# Residue replacements in an antibody Fv directed at a YCII-related protein

The target was a bacterial YCII-related domain-containing protein.

Target sequence: MPSHPVYVVTLRFADKSRAPAHMADHNAWLQRGFEEGVFLLSGSLQPNAGGVIIAHGLARAALETRLTEDPFVSHGVVTTDIAEIAAGRTDPRLAFLTA

Starting Fv, with heavy (HC) and light (LC) chains each numbered sequentially: VH: EVQLVESGGGLVQPGGSLRLSCAASGFTLSKFIMNWVRQAPGKGLEWVGEIIYDGKTTTTHYAESVKGRFTISRDDSKNSLYLQMNSLKTEDTAVYYCARLGVFSFLYDDEDEFKSPWGQGTTVTVSS VL: DIVMTQTPLSLSVTPGQPASISCKSSQSLFLSFGSFALNWVLQKPGQSPQRLIYEASNRDSGVPDRFSGSGSGTDFTLKISRVEAEDVGVYYCMQSVRLVTFGQGTKLEIK

A model of the two together, with the target as the first chain:
């Protein structure tokens, strides 16, 4: 019955110089979020300012815990911000966000 | 102007050792993930291993076929990469390349940092 | 390890005709920020490998526009719209998501 919010997670670079060494583990972390169905989209913040993840299907506390496991977060490559959205009107292709 | 030059190849008997060098110019080698790749005669490209420096810690990873026998190291004062090869087998016969691989455009604004140079290669022949 | 599978392994093309090479990976090659860690590398006869395409679809500097890359996830394609004699060599797809692995290579010849 309870629907989860839609989350917009912004990952902003704090120390790009450490990113190459942790990129593989970060990508594995991201892939697991997609495989588990809690990440719906990821993309870049232009110009080269960081990334964005769209998440749904979990409580905010669970998302926060998941973000602490991101190697980019734990090694100080990025900082995160979470915008929590109560999903309203959607395109039919995204109707599952309001269910 | 970004360049990699390998050296140190030669003929060696099975069970022997050899050290390859890769001199980098036009960039600071420790800022990038550096790789060794090899190509056996008439065969395709095979990744050998990598060395990574994250500003604190140096780590290395190796292909299973060479793990325990090959060691990658770096000398920042000479801007050089090394491949120490021990317990060599005839299957290790190949041209060995050093290369800057795994470039991520999102991380770089400088076109020179985005290049993916390969050296000319150095030949290792393991034969009795 | 991520396995990269190329097809075909050999290609013989009349000059001026198109060519197409497929590369499939055993795992997704998505990078976190909306790109793919898939590169195309050409080794011309007697030369060192050189990168042609990075992040699936971007041409390296100096690469002619007759080369184009496409694909997403696990399926990628390199196309040459009009093959020229200078295009002969072996083409490899290469992933850099975790470590590095190469496809088997596709030998392009002119007939």
């Amino acid at each position: 019955m309870p629907s989860h919010p839609v989350y917009v997670v912004t990952l902003r670079f704090a120390d790009k110089s450490r990113a190459p060494a942790h990129m593989a583990d970060h990508n594995a972390w991201l892939q697991r979020g997609f495989e588990e169905g809690v990440f719906l989209l990821s993309g870049s913040l232009q110009p080269n300012a960081g990334g964005v993840i769209i998440a749904h299907g979990l409580a905010r506390a669970a998302l926060e815990t998941r973000l602490t496991e991101d190697p980019f977060v734990s090694h100080g490559v990025v900082t995160t911000d979470i915008a929590e959205i109560a999903a309203g009107r959607t395109d039919p292709r995204l109707a599952f966000l309001t269910a | 102007e970004v360049q990699l030059v390998e050296s140190g190849g030669g003929l060696v008997q099975p069970g022997g050792s050899l050290r390859l060098s890769c001199a980098a110019s036009g960039f600071t080698l420790s800022k990038f993930i550096m790789n060794w790749v090899r190509q056996a005669p008439g065969k395709g490209l095979e990744w050998v291993g990598e060395i990574i420096y994250d500003g604190k810690t140096t780590t290395t990873h190796y292909a299973e076929s060479v793990k325990g026998r090959f060691t990658i190291s770096r000398d920042d004062s000479k801007n050089s990469l090394y491949l120490q090869m021990n317990s060599l087998k005839t299957e290790d016969t190949a041209v060995y390349y050093c290369a800057r691989l795994g470039v991520f455009s999102f991380l770089y604004d400088d076109e020179d940092e985005f290049k993916s140079p390969w050296g000319q290669g150095t030949t290792v022949t393991v034969s009795s | 390890d991520i396995v990269m599978t190329q097809t075909p392994l050999s290609l013989s093309v009349t000059p001026g005709q198109p060519a197409s090479i497929s590369c499939k990976s055993s795992q997704s090659l998505f990078l976190s920020f909306g790109s793919f860690a898939l590169n195309w590398v050409l080794q011309k006869p007697g030369q060192s490998p050189q990168r042609l395409i990075y992040e699936a679809s971007n041409r390296d500097s100096g690469v002619p526009d007759r080369f184009s890359g496409s694909g997403s996830g696990t399926d990628f394609t390199l196309k040459i719209s009009r093959v020229e004699a200078e295009d002969v060599g072996v083409y490899y797809c290469m992933q850099s998501v975790r470590l590095v692995t190469f496809g088997q290579g596709t030998k392009l010849e002119i007939k």

All structures and binding outcomes were computed, and none was tested experimentally.

(1) LC R98Y replaced an arginine that lay against target A24, hydrogen-bonded to its backbone and formed a salt bridge with target D25. Predicted affinity was lower than for the starting Fv, which remained the template. Tyrosine kept only the packing against A24, suggesting that the polar bonds had been useful.

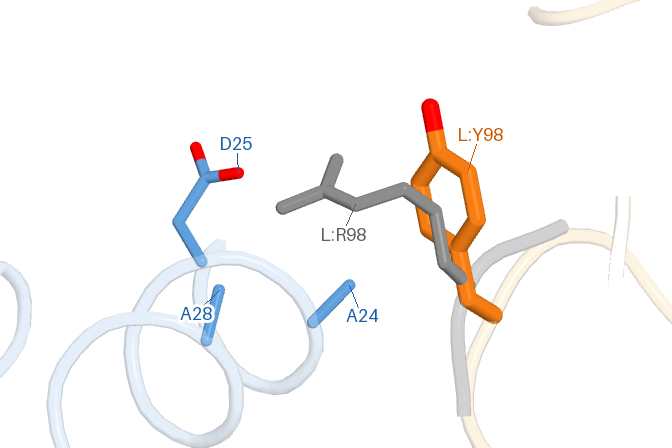
LC R98Y beside target A24, D25 and A28, with the old side chain gray, the new one orange and target residues blue. Dashes in these pictures mark polar contacts in a single prediction; the text follows the consensus of the predictions, so the two can differ.

(2) LC L31Q+F33N+V97L altered two marginal contacts and F33, which rested against target F13, S44, G50, G51 and F72 and shared a backbone hydrogen bond with S44. The modelled interface deteriorated sharply. The Fv could not be placed reliably, most plausibly because a small amide could not substitute for the hydrophobic ring.

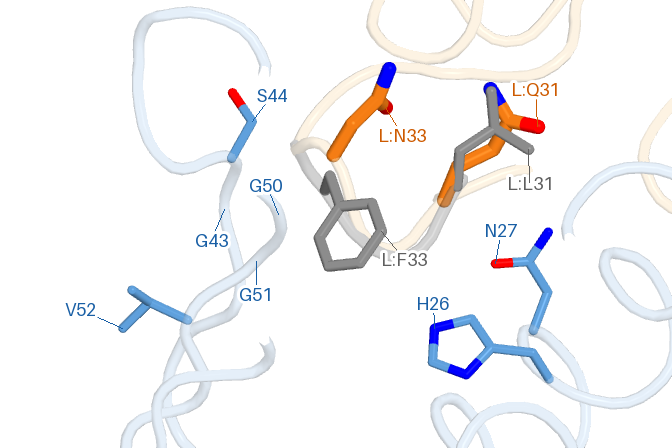
LC L31Q+F33N near target N27, S44, G50 and G51.

(3) HC F104T + LC F33L removed the HC ring touching target M23 and the LC ring beside target F13 and F72. The design was predicted to bind much more weakly, and its orientation was uncertain. Leucine's hydrophobicity may have been insufficient without a flat ring, although either replacement could have been responsible.

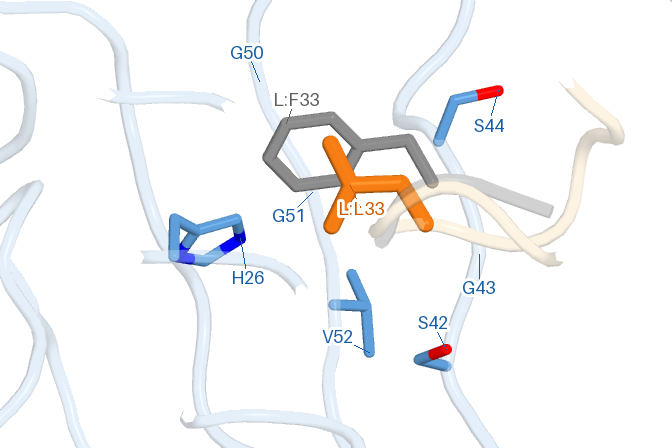
LC F33L near target H26, S44, G50 and G51.

(4) HC I52V shortened a side chain in contact with target A21. Predicted affinity was higher, and this design became the template. Valine still touched A21, so the contacts at this position did not explain the gain.

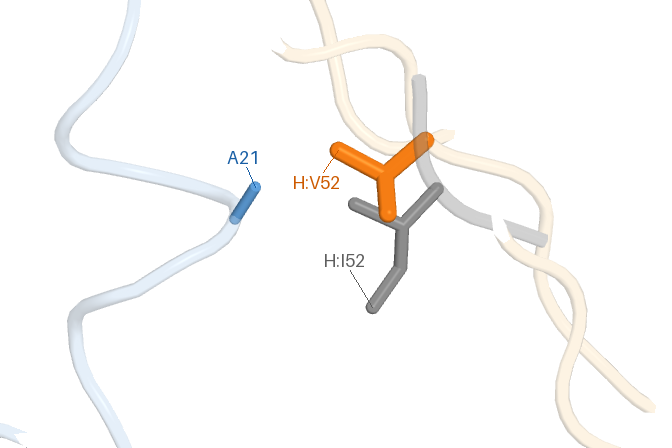
HC I52V beside target A21.

(5) HC F114L + LC R98Y changed a phenylalanine without persistent target contact and the arginine bonded to target A24 and D25. The modelled interface deteriorated. HC L114 stayed unengaged, and LC Y98 retained only packing with A24. New contacts elsewhere, with target K16, S42 and S44, apparently did not offset the lost polar bonds.

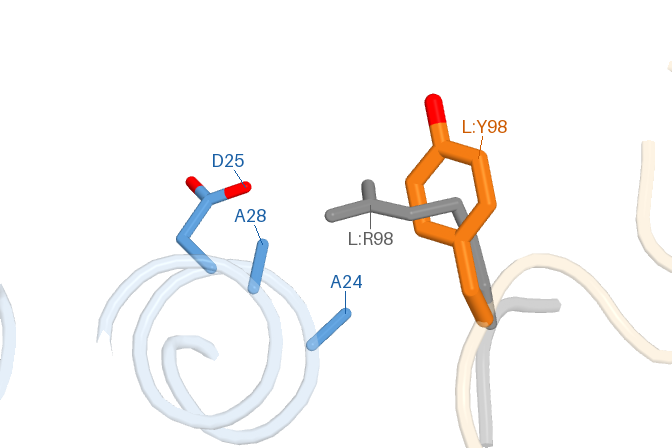
LC R98Y beside target A24, D25 and A28.

(6) In LC F30R+S57T+R98K, the original F30 had grazed target N27 and S42, S57 had no stable partner, and R98 had engaged target A24 and D25. Predicted affinity was lower. LC R30 and T57 made no lasting contact and K98 only brushed A24, although LC S32 and F33 gained contacts with target S42 and G43, respectively. Positive charge alone seemed unable to reproduce arginine's bonding geometry.

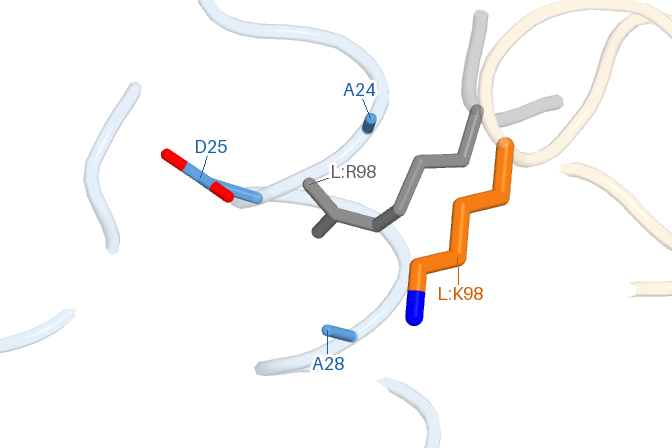
LC R98K beside target A24, D25 and A28.

(7) HC D54A+F106W+L107V affected the bonds from D54 to target R18 and H22, the contacts of F106 with target K16 and M23, and those of L107 with target F13, A19, P20 and M23. The design was predicted to bind far more weakly. Tryptophan additionally reached target F13, A19 and F72, but valine retained only P20 and alanine merely grazed A21. Losing the R18 salt bridge, the hydrogen bonds and leucine's reach probably outweighed the larger ring.

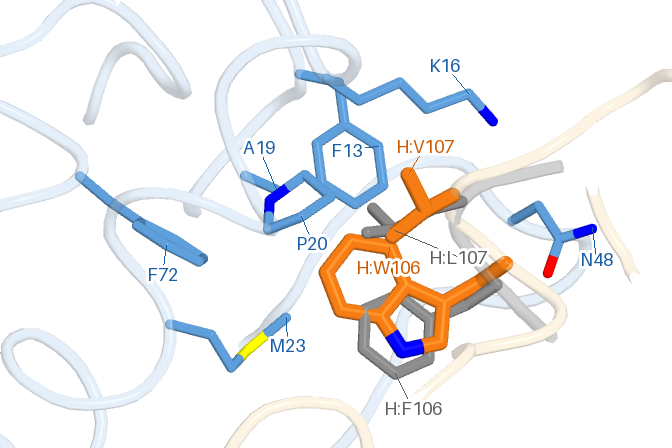
HC F106W+L107V among target F13, K16, A19, P20, M23 and F72.

(8) LC R98Y+L99Y replaced the arginine bonded to target A24 and D25 and an adjacent leucine with no consistent partner. The modelled interface improved, and both tyrosines entered the template. LC Y98 lay against target A24 and A28, and Y99 also reached A24. HC V52 gained contact with target P20, LC F30 with target S42, and LC V97 a backbone hydrogen bond with target N27, while LC S32 lost its bond to N27 and LC F33 its packing with target S44. Since R98Y alone had been unfavorable, Y99 probably made the difference, perhaps by helping Y98 cover the alanine-rich helix face.

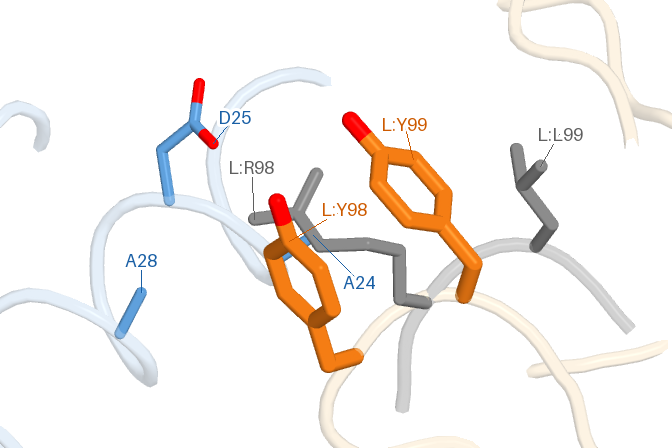
LC R98Y+L99Y beside target A24, D25 and A28.

(9) HC F104Y + LC Y98K altered the rings contacting target M23 and target A24 and A28, respectively. Relative to the new template, predicted affinity was lower. HC Y104 preserved the M23 contact, whereas LC K98 scarcely reached A24, making lost aromatic coverage of the helix the likelier cause.

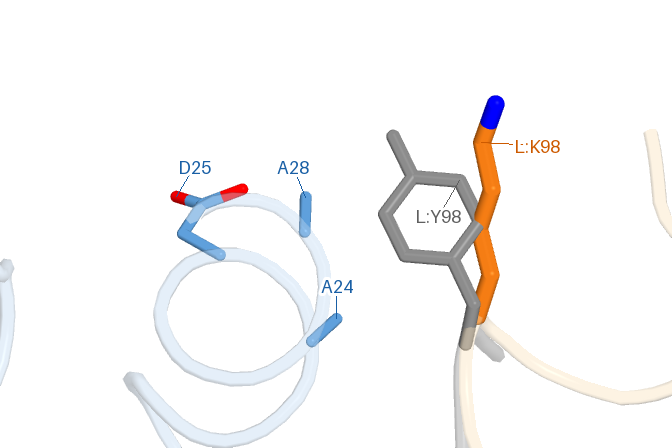
LC Y98K beside target A24, D25 and A28.

(10) LC F30T+L31M+F33H changed a loop in which F30 now rested against target S42 and G43, L31 skimmed target N27, and F33 sat among target L11, F13, G50, G51, F72 and V78. The modelled interface deteriorated greatly, leaving no dependable binding geometry. Histidine, though aromatic, may have been too polar for this pocket, but its effect was not isolated.

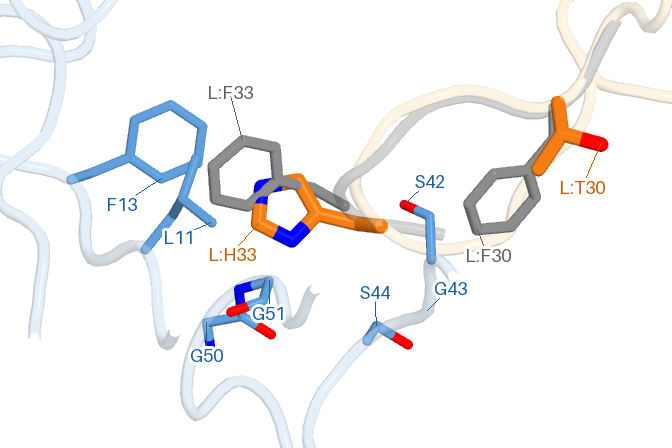
LC F30T+F33H, superimposed on the template pose, near target L11, F13, S42 and G43.

(11) HC V52W + LC F33M enlarged the valine touching target P20 and A21 and replaced the phenylalanine in the hydrophobic pocket. Predicted affinity was much lower. No convincing complex emerged. Tryptophan may have crowded the helix, flexible methionine may have filled the pocket poorly, or both.

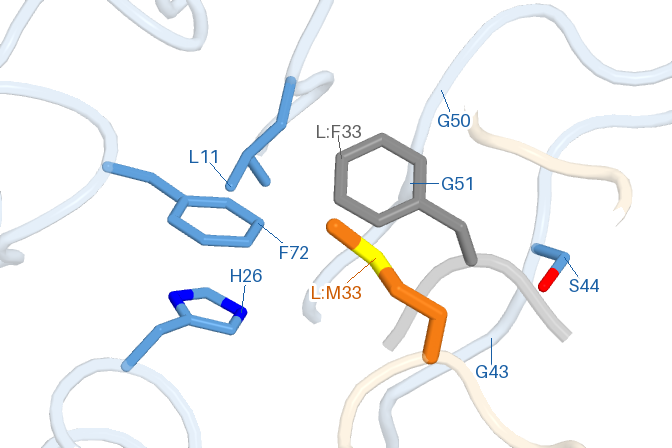
LC F33M near target L11, G50, G51 and F72.

(12) LC F30D exchanged the ring lying over target S42 and G43 for a carboxylate. This design was predicted to bind far more weakly and could not be positioned with confidence. The single replacement probably both removed packing and put a negative charge where shedding water was costly.

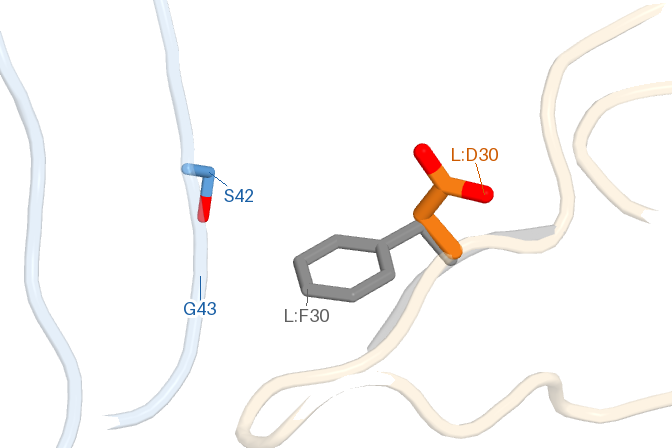
LC F30D, superimposed on the template pose, beside target S42 and G43.

(13) HC D54N+F104L + LC V97T replaced the aspartate engaging target R18, A21 and H22, the phenylalanine on target M23 and the valine at target N27. The modelled interface deteriorated markedly. HC L104 and LC T97 kept their predecessors' contacts, but HC N54 retained only A21, and HC L107 lost target F13 and M23. As in design 7, removing the charge paired with R18 was a likely contributor.

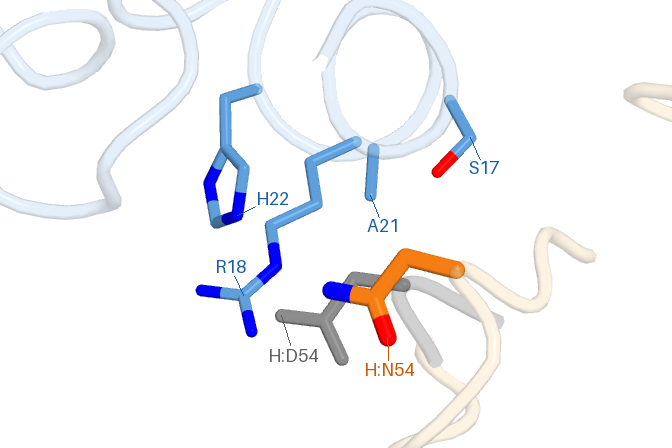
HC D54N near target S17, R18, A21 and H22.

(14) LC F33V+Y98H changed the pocket phenylalanine and the tyrosine covering target A24 and A28. Predicted affinity was far lower, and the arrangement was too uncertain to assign contacts. Short, branched valine probably could not fill the pocket, although histidine may also have contributed.

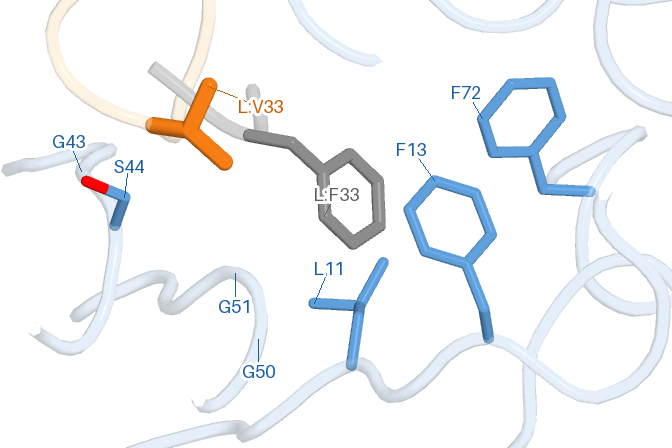
LC F33V, superimposed on the template pose, near target L11, F13, G50, G51 and F72.

(15) HC S30K+F104Y+F114L changed F104, which touched target M23, and two residues lacking persistent target contacts. The design was predicted to bind more tightly, and all three replacements were kept. HC Y104 still met M23, K30 and L114 remained unengaged, and HC L107 lost its M23 contact. These contacts did not explain the gain, and no single replacement could be credited. F104Y and F114L had each appeared in an unfavorable design, but alongside a change at LC 98.

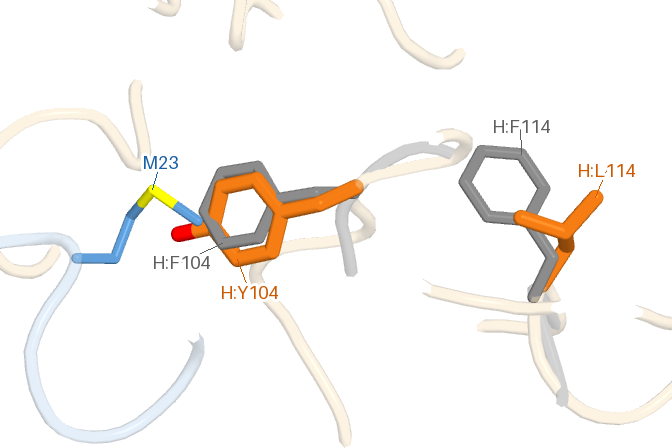
HC F104Y+F114L with target M23.

Design 15 was the best overall, carrying HC S30K+I52V+F104Y+F114L and LC R98Y+L99Y. Its interface was modelled with confidence, and its predicted affinity was far higher than that of the starting Fv.

Final sequence: VH: EVQLVESGGGLVQPGGSLRLSCAASGFTLKKFIMNWVRQAPGKGLEWVGEIVYDGKTTTTHYAESVKGRFTISRDDSKNSLYLQMNSLKTEDTAVYYCARLGVYSFLYDDEDELKSPWGQGTTVTVSS VL: DIVMTQTPLSLSVTPGQPASISCKSSQSLFLSFGSFALNWVLQKPGQSPQRLIYEASNRDSGVPDRFSGSGSGTDFTLKISRVEAEDVGVYYCMQSVYYVTFGQGTKLEIK

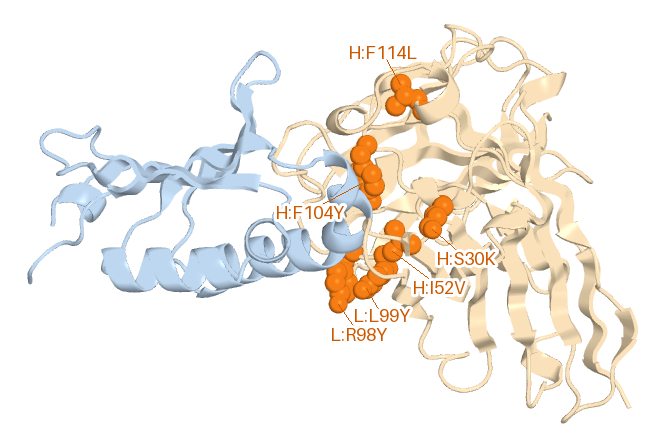
The final complex, with the target pale blue, the Fv pale orange and side chains differing from the start as orange spheres.

The predictions favored phenylalanine at LC 33, in the pocket formed by target L11, F13, G50, G51, F72 and V78, and aspartate at HC 54, opposite target R18 and H22. Every design replacing either had much lower predicted affinity, although each carried other replacements too. They also favored phenylalanine at LC 30 over target S42 and G43, and paired tyrosines at LC 98 and 99 around target A24. LC S32 and V97 supplied hydrogen bonds to target H26 and N27.

On the HC side, the preferred model had a compact valine at 52 against target P20 and A21, an aromatic ring at 104 on target M23, and hydrophobic F106 and L107 beside target F13. The predictions argued against aspartate at LC 30 and against giving up LC R98 without installing both tyrosines. More tentatively, they disfavored lysine at LC 98, bulk at HC 52 and a shorter side chain at HC 107.